Reshaping a nanobody against a Tistrella helix-turn-helix regulator

The starting design is a 116-residue nanobody that sits against a mostly helical patch of a helix-turn-helix transcriptional regulator from Tistrella. All structures and outcomes here come from computer prediction, not from measurement.

Target sequence: MIDYSGVDRLVGQRIRAWRQASGLTQAELGDRVGVTFQQIQKYERGHNRVSVSRLFGIAHALGVSPLTFMDGVDVAIPGEPGVTDRLTWSSDPEVVCLVEACGRLPRHLRRGMVKVMTDMVDAVTMAAPLGAHHR

Starting nanobody, numbered sequentially along its chain: QVQLQESGGGLVQAGGSLRLSCVASGRITDDNMMVWFRQAPGKERKFVAAILFSSTKYAESVKGRFTISRDNAKNTVHLQMNSLKPEDTAVYYCHSLDTIRELEYWGKGTQVTVSS

Here is the predicted structure of the unmutated complex.
Amino acid sequence: MIDYSGVDRLVGQRIRAWRQASGLTQAELGDRVGVTFQQIQKYERGHNRVSVSRLFGIAHALGVSPLTFMDGVDVAIPGEPGVTDRLTWSSDPEVVCLVEACGRLPRHLRRGMVKVMTDMVDAVTMAAPLGAHHR
Amino acid sequence: QVQLQESGGGLVQAGGSLRLSCVASGRITDDNMMVWFRQAPGKERKFVAAILFSSTKYAESVKGRFTISRDNAKNTVHLQMNSLKPEDTAVYYCHSLDTIRELEYWGKGTQVTVSS
């Protein structure tokens, strides 16, 4: 199960930042949006999820694009590495060397290497009966 | 611990331009909201402009005349002030809000004086 609670907290932190920069109290923002200051407080702490429609209303009340609440958010998709992870791998000299070598291979051999590597990862994962995670 | 230092203030005639800079002593990333405030003598501190990632916001009184920008490589935020008016006379403060840690920092301010 994916845990998106960190996203709610980030969005909330950005709502608070823009509200404070605008010089508005939580009550004043709530009045503009049509909710109580307690609801604004919960949004800012990430305790309540903010619907997309409510987020547009908050953005309008603050005079900002709703996209500002999601700029730079990197949420991992299950089974795929995040952007940050891929950038980390792209700076590893051994990974760079492999990428360059693979680029020089004909496509069928490149596909063969991908299969070999993925099979090796699978084998290592299954061949560790105490788990790949001794943690 | 971030320390902010403003510069670029001074005396300018109405219609002129100034460019304020705010240099941070610690790392400033796109997650830091950078804000300019100003305070005229005997008045409350007022919002001027803010930037978070690529999003900006301006006070109505400065829209079209002022532009906020950031250079994260130099830990610097700028406020380009064009078509200055005597009403823009104030001490200008740089403010940083770390949106992740919820820590905020203030500069000491730089004086801008616009003469008619």

The binder's Met33 in CDR1, framework Phe47, Ala50 and Leu52 in CDR2, and Leu97 in CDR3 cover a target helix bearing Arg14, Ala17, Trp18 and Ala21. In CDR2, Ser55 hydrogen-bonds to target Thr68, and Lys57 to target Ser22 and the Leu62 backbone. The binder's Asp31 and Glu102 form salt bridges with target Arg14 and Arg45, respectively. Each round changes the working design, the best binder so far.

What does Ser55→Tyr/Thr99→Val/Arg101→Asn do to the starting design?

Result: It is predicted to boost binding and becomes the working design. Where serine reached only target Thr68, Tyr55 lies against Ser65, Leu67, Thr68 and Asp71, hydrogen-bonding to the aspartate. Val99 swaps a hydroxyl for a methyl and settles against target Gln13, Arg14 and Ala17, where threonine made little contact. Position 101 has no lasting contact either way, so the added packing at 55 and 99 is the likelier cause.

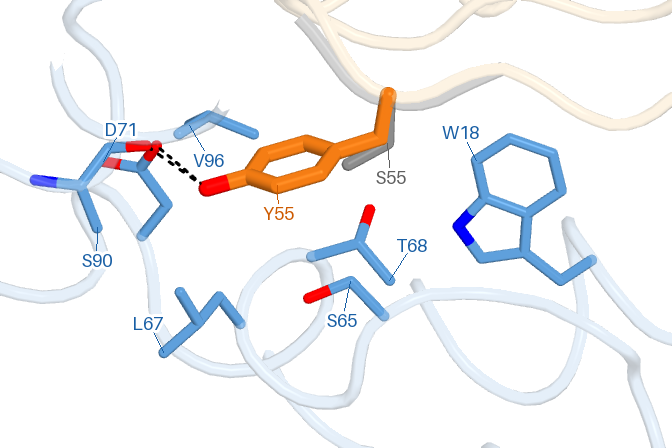
Ser55→Tyr near target Leu67, Thr68 and Asp71, with the old binder overlaid on the new pose, the old side chain gray, the new one orange and target residues blue. Dashes in these pictures mark polar contacts in a single prediction; the discussion ignores those that don't recur across predictions.

How does Met33→Ile/Tyr55→Ser/Val99→Thr fare?

Result: The variant is predicted to bind worse. It has no reliable placement, so its contacts are unknown. It undoes both recent packing changes and puts a shorter, branched residue where Met33 lay on target Ala17 and Trp18, any of which could hurt.

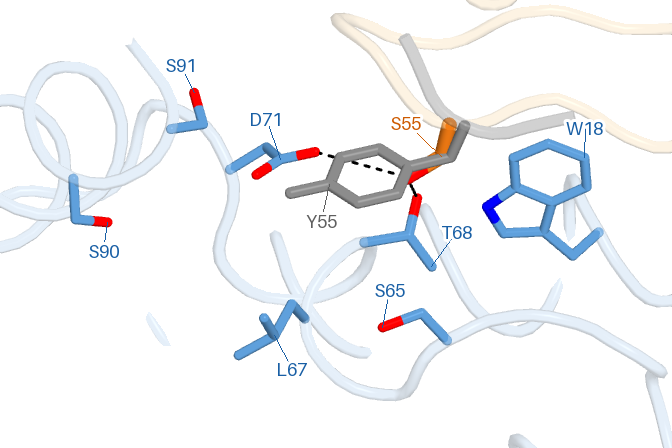
Tyr55→Ser near target Leu67, Thr68 and Asp71.

What happens with Ile51→Met/Leu52→Val/Tyr55→Met?

Result: Predicted binding diminishes sharply, and the docking is uncertain. Ile51 only grazed the target, but Leu52 rested on target Arg14 and Trp18. Valine has less reach, and methionine at 55 lacks tyrosine's flat face, so CDR2 may lose support in both places.

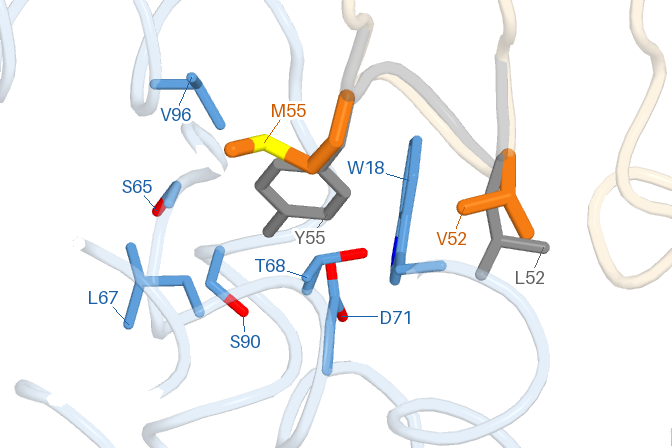
Leu52→Val/Tyr55→Met overlaid on the earlier pose, near target Trp18, Thr68 and Asp71.

What follows from Asp31→Glu/Ile51→Gly/Tyr55→Arg?

Result: This design is predicted to bind far worse, with no dependable pose. Asp31 and Ile51 make little target contact in the working design, though glycine could loosen CDR2. Arginine might in principle pair with target Asp71, but it replaces a ring that also covered Leu67 and Thr68.

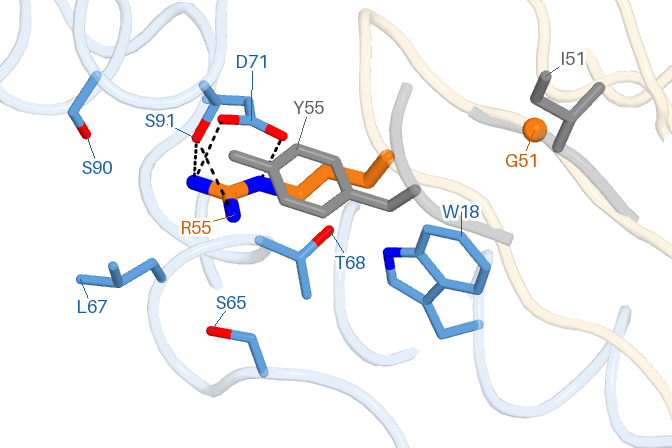
Ile51→Gly/Tyr55→Arg near target Trp18, Thr68 and Asp71.

How does the interface respond to Thr56→Asp/Leu97→Asn/Ile100→Leu?

Result: Predicted binding is about the same, so the working design stays. Position 56 still only brushes target Trp18. Leu100 keeps the hydrogen bond to target Gln13, which uses the binder's backbone. Polar Asn97 loosens the contact with target Ala17, while binder Asp31 regains its salt bridge to Arg14, and these shifts may offset each other.

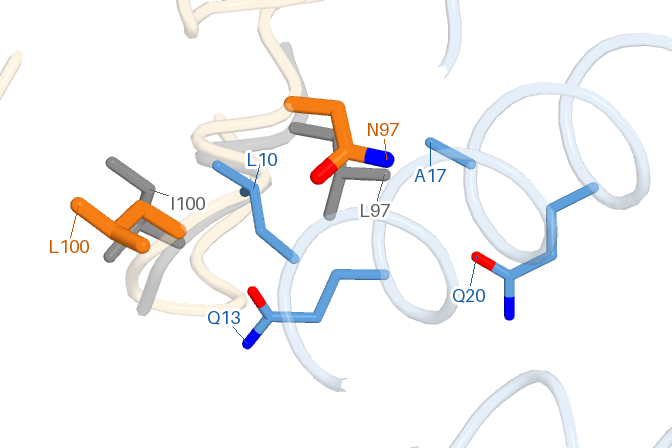
Leu97→Asn/Ile100→Leu near target Gln13, Ala17 and Gln20.

What is the effect of Phe53→Asp/Tyr55→Gln?

Result: The pair is predicted to diminish binding. Phe53 leaned on target Arg14, whereas Asp53 sits beside target Asp71, where like charges probably repel. Gln55 shifts toward target Trp18 and Val64 and hydrogen-bonds to the Ser65 backbone, giving up Leu67 and Asp71. Binder Ala50 also leaves Trp18, and the return of the Asp31 salt bridge does not make up the difference.

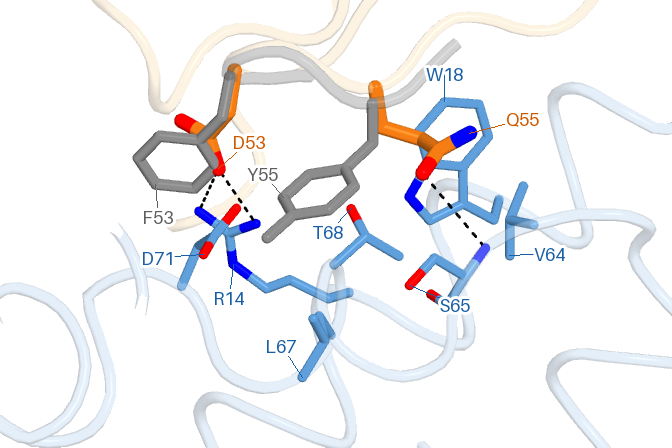
Phe53→Asp/Tyr55→Gln near target Arg14, Trp18, Ser65 and Asp71.

Where does Ile51→Lys/Phe53→Leu/Tyr55→Lys lead?

Result: Binding is predicted to be much worse, and no trustworthy pose emerges. CDR2 loses the rings that met target Arg14 and the surface around Thr68. A lysine at 51, a position that usually faces the nanobody's core, could also unsettle the loop.

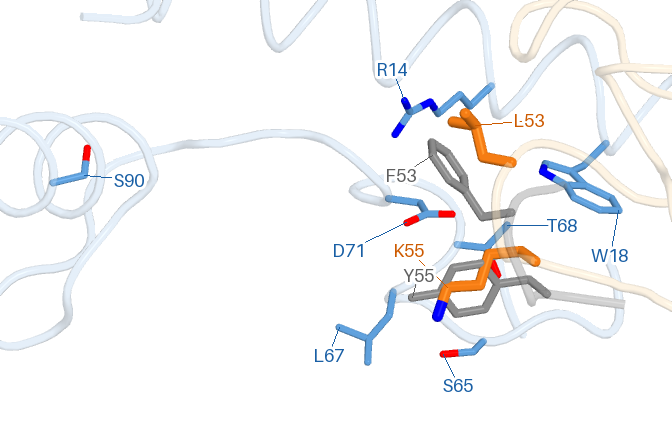
Phe53→Leu/Tyr55→Lys near target Arg14, Thr68 and Asp71.

What about Ser54→Leu/Tyr55→Arg/Lys57→Pro?

Result: A large loss of binding is predicted, with the placement unresolved. Ser54 was peripheral, but Lys57 lay along target Trp18, Ser22 and Val64 and donated a hydrogen bond to the Leu62 backbone. Proline cannot donate that bond and may distort the strand, while the neighboring Tyr55 ring is also gone.

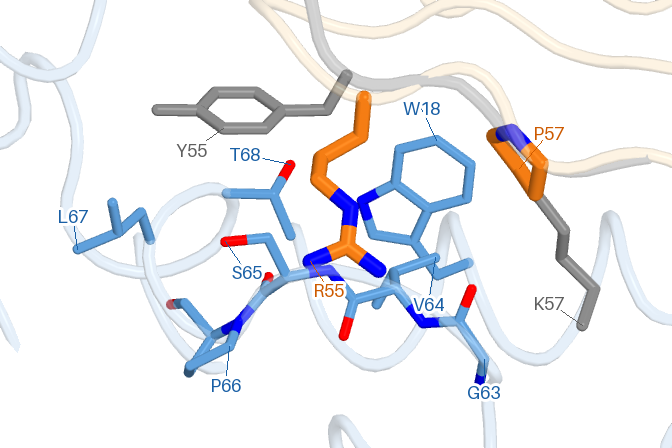
Tyr55→Arg/Lys57→Pro overlaid on the earlier pose, near target Trp18, Val64 and Thr68.

How does Asp31→Ile/Tyr55→Leu/Ile100→Thr compare?

Result: It is predicted to bind far worse and has no settled orientation. Asp31 made little contact and Ile100 bonded through its backbone, so suspicion falls on position 55. Leucine is hydrophobic but may not cover target Leu67, Thr68 and Asp71 as a ring does.

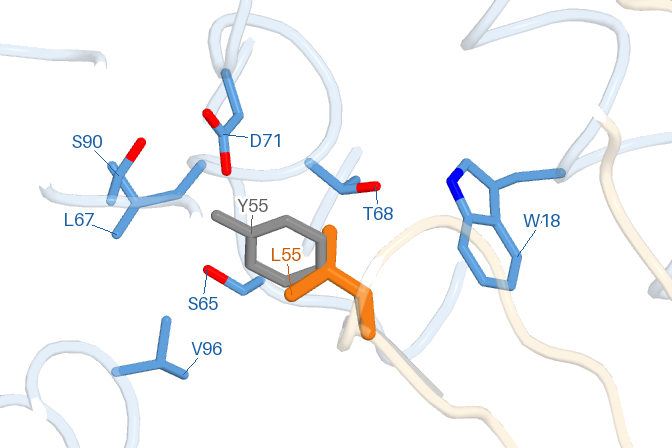
Tyr55→Leu overlaid on the earlier pose, near target Leu67, Thr68 and Asp71.

What comes of Leu52→Ile/Phe53→Asp/Leu97→Val?

Result: These changes are predicted to diminish binding, and the pose is uncertain even with Tyr55 intact. Branching near the backbone at 52 and 97 may spoil the fit on target Arg14, Trp18 and Ala17. Asp53 could again face repulsion from target Asp71.

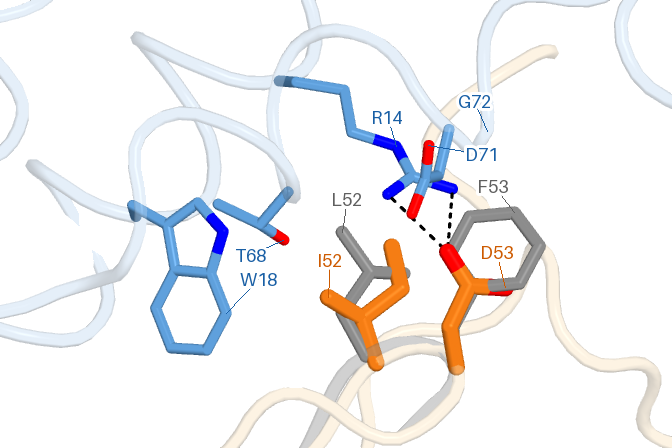
Leu52→Ile/Phe53→Asp near target Arg14, Trp18 and Asp71.

What does Leu52→Phe/Tyr55→Phe do?

Result: Binding is predicted to hold roughly level, and the working design is unchanged. Phe52 covers target Arg14 and Trp18 as leucine did, though binder Phe53 leaves Arg14. Phe55 keeps tyrosine's packing without the hydrogen bond to target Asp71, suggesting that the ring matters more than its hydroxyl.

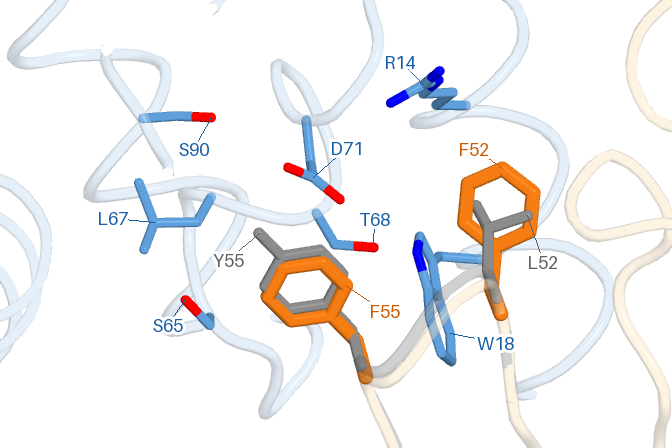
Leu52→Phe/Tyr55→Phe near target Arg14, Trp18, Thr68 and Asp71.

How does Val35→Pro/Leu52→Trp/Leu97→Ile turn out?

Result: It is predicted to boost binding greatly, and all three changes enter the working design. The broad Trp52 ring keeps target Arg14 and Trp18 and extends to Thr68. Pro35 rests on target Ala21, which valine hardly reached, and Ile97 spreads from Ala17 to Gln20 and Ala21.

The binder's Met33 and Phe37 also close in on Ala21, whose small side chain allows a near approach. This snugger fit probably outweighs the contacts that binder Ala50, Phe53 and Tyr55 lose with Trp18, Arg14 and Ser65, respectively, though no single change can be credited.

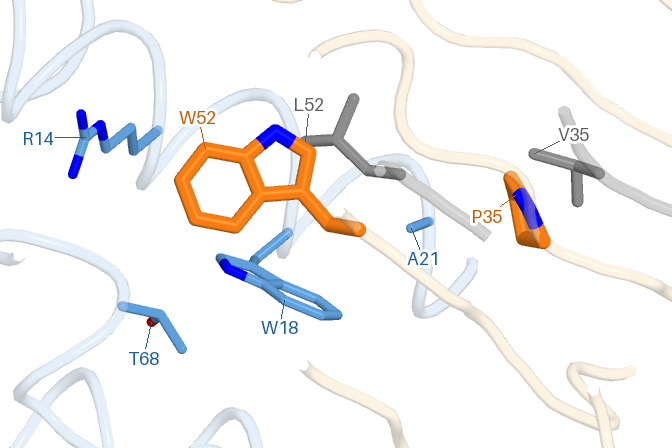
Val35→Pro/Leu52→Trp near target Arg14, Trp18, Ala21 and Thr68.

What happens with Phe53→Lys/Ile100→Pro?

Result: The variant is predicted to bind better and becomes the working design. Phe53 had moved onto target Leu87, whereas Lys53 forms a salt bridge with target Asp71, despite lying near the positive Arg14. Binder Trp52 now reaches Asp71 too. Pro100 keeps the backbone hydrogen bond to target Gln13 and may stiffen CDR3, so either change could contribute.

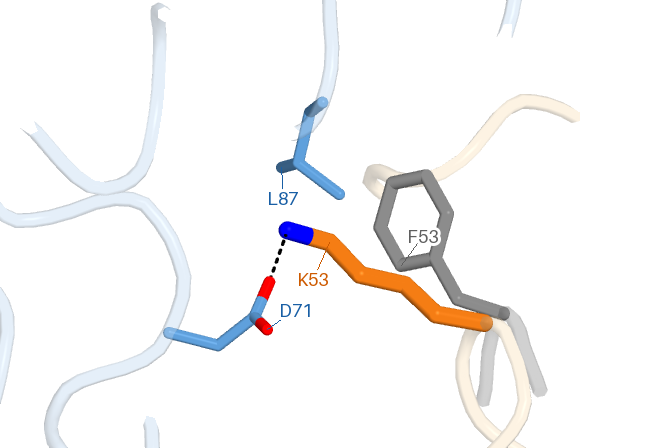
Phe53→Lys near target Asp71 and Leu87.

What is the effect of Glu102→Ser/Glu104→Gln?

Result: Predicted binding hardly moves, and neither change is kept. Glu102 only skimmed target Gln13 and Arg16, and serine makes little contact either. Gln104 loses the hydrogen bond to target Gln20, which suggests that these CDR3 charges contribute little.

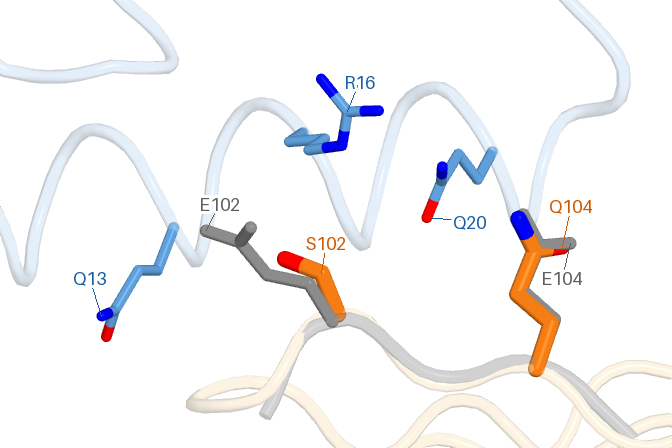
Glu102→Ser/Glu104→Gln near target Gln13, Arg16 and Gln20.

Where does Pro35→Met/Lys57→Phe/Glu102→Asp lead?

Result: The set is predicted to diminish binding severely, leaving no credible pose. Methionine may crowd the close fit of Pro35 on target Ala21, and phenylalanine cannot make Lys57's hydrogen bonds to target Ser22 and Leu62. Peripheral position 102 is a less likely cause.

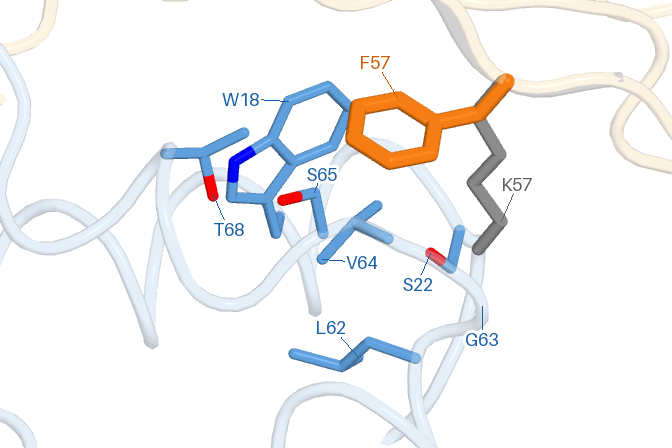
Lys57→Phe overlaid on the earlier pose, near target Ser22, Leu62 and Val64.

How does Pro35→Ile/Tyr55→Asp/Val99→Asp fare?

Result: Much worse binding is predicted, and the binder cannot be placed with confidence. Asp55 would put a negative charge where tyrosine bonded to target Asp71. Asp99 brings charge to a spot where valine fitted against target Gln13, Arg14 and Ala17, and Ile35 may sit less well on Ala21.

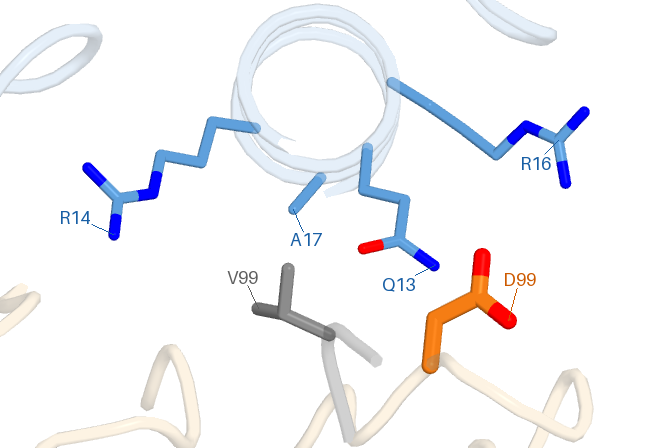
Val99→Asp overlaid on the earlier pose, near target Gln13, Arg14 and Ala17.

What follows from Met33→Trp/Trp52→Phe/Pro100→Ile?

Result: This design is predicted to bind far worse. Trp33 adds target Arg14 to methionine's contacts, but the smaller Phe52 no longer reaches target Thr68 or Asp71, and Ile100 loses its hold on Gln13. The Lys53 salt bridge disappears, and binder Ile97 and Val99 lose Ala17 and Arg14, respectively. Bulk at 33 may be displacing its neighbors.

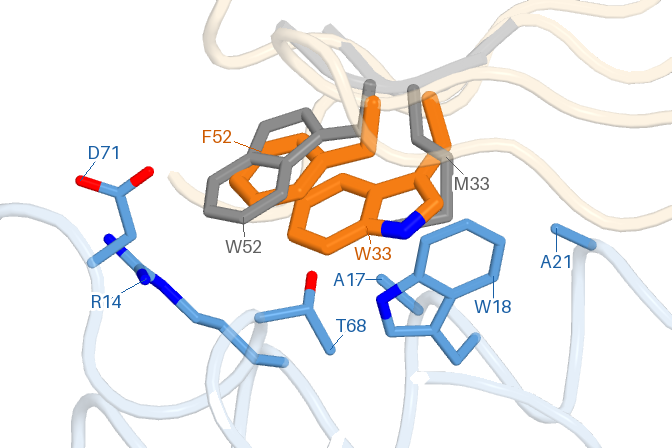
Met33→Trp/Trp52→Phe near target Arg14, Trp18, Thr68 and Asp71.

What does Tyr55→Ser/Pro100→Ile do?

Result: Predicted binding falls steeply. Ile100 keeps the backbone bond to target Gln13, and Ser55 touches target Trp18 and hydrogen-bonds to Thr68 but cannot reach Asp71. Binder Trp52 also loses Asp71, and the Lys53 salt bridge breaks. The tyrosine may therefore hold much of CDR2 in place, although losing proline could contribute.

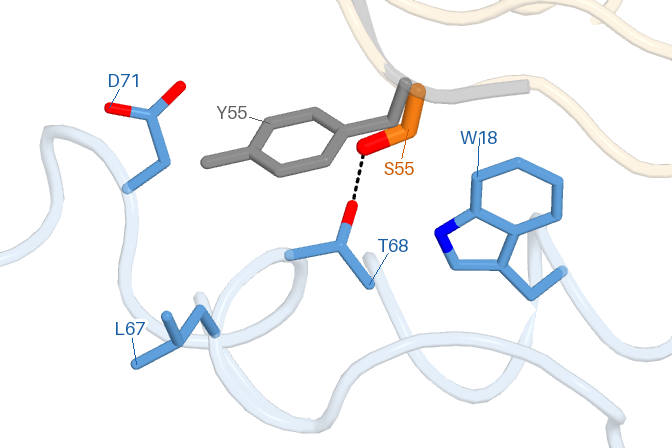
Tyr55→Ser near target Trp18, Thr68 and Asp71.

The best design overall carries Val35→Pro/Leu52→Trp/Phe53→Lys/Ser55→Tyr/Leu97→Ile/Thr99→Val/Ile100→Pro/Arg101→Asn. It is predicted to bind far better than the start, with a confidently modelled interface.

Final sequence: QVQLQESGGGLVQAGGSLRLSCVASGRITDDNMMPWFRQAPGKERKFVAAIWKSYTKYAESVKGRFTISRDNAKNTVHLQMNSLKPEDTAVYYCHSIDVPNELEYWGKGTQVTVSS

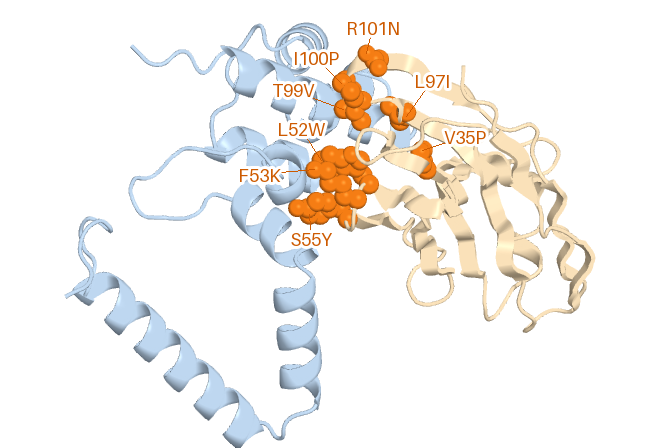
The whole final complex, with the target pale blue, the binder pale orange and side chains that differ from the start as orange spheres.

The predictions favor close, nonpolar packing along the target helix from Gln13 to Ala21, supplied by the binder's Met33, Pro35, Phe37, Phe47, Ile97 and Val99. In CDR2 they favor tryptophan at 52 to span target Arg14, Trp18, Thr68 and Asp71, and an aromatic ring at 55, with tyrosine retained and phenylalanine apparently tolerated. Lysine at 53 complements target Asp71, while lysine at 57 bonds to target Ser22 and the Leu62 backbone. Proline suits 100, where the backbone meets target Gln13, and the side chains at 101, 102 and 104 seem to matter little.

The predictions argue against giving up the ring at 55, placing aspartate at 53, 55 or 99, adding bulk at 33 or 35, and replacing Lys57. Because every round combined changes, these preferences remain inferences.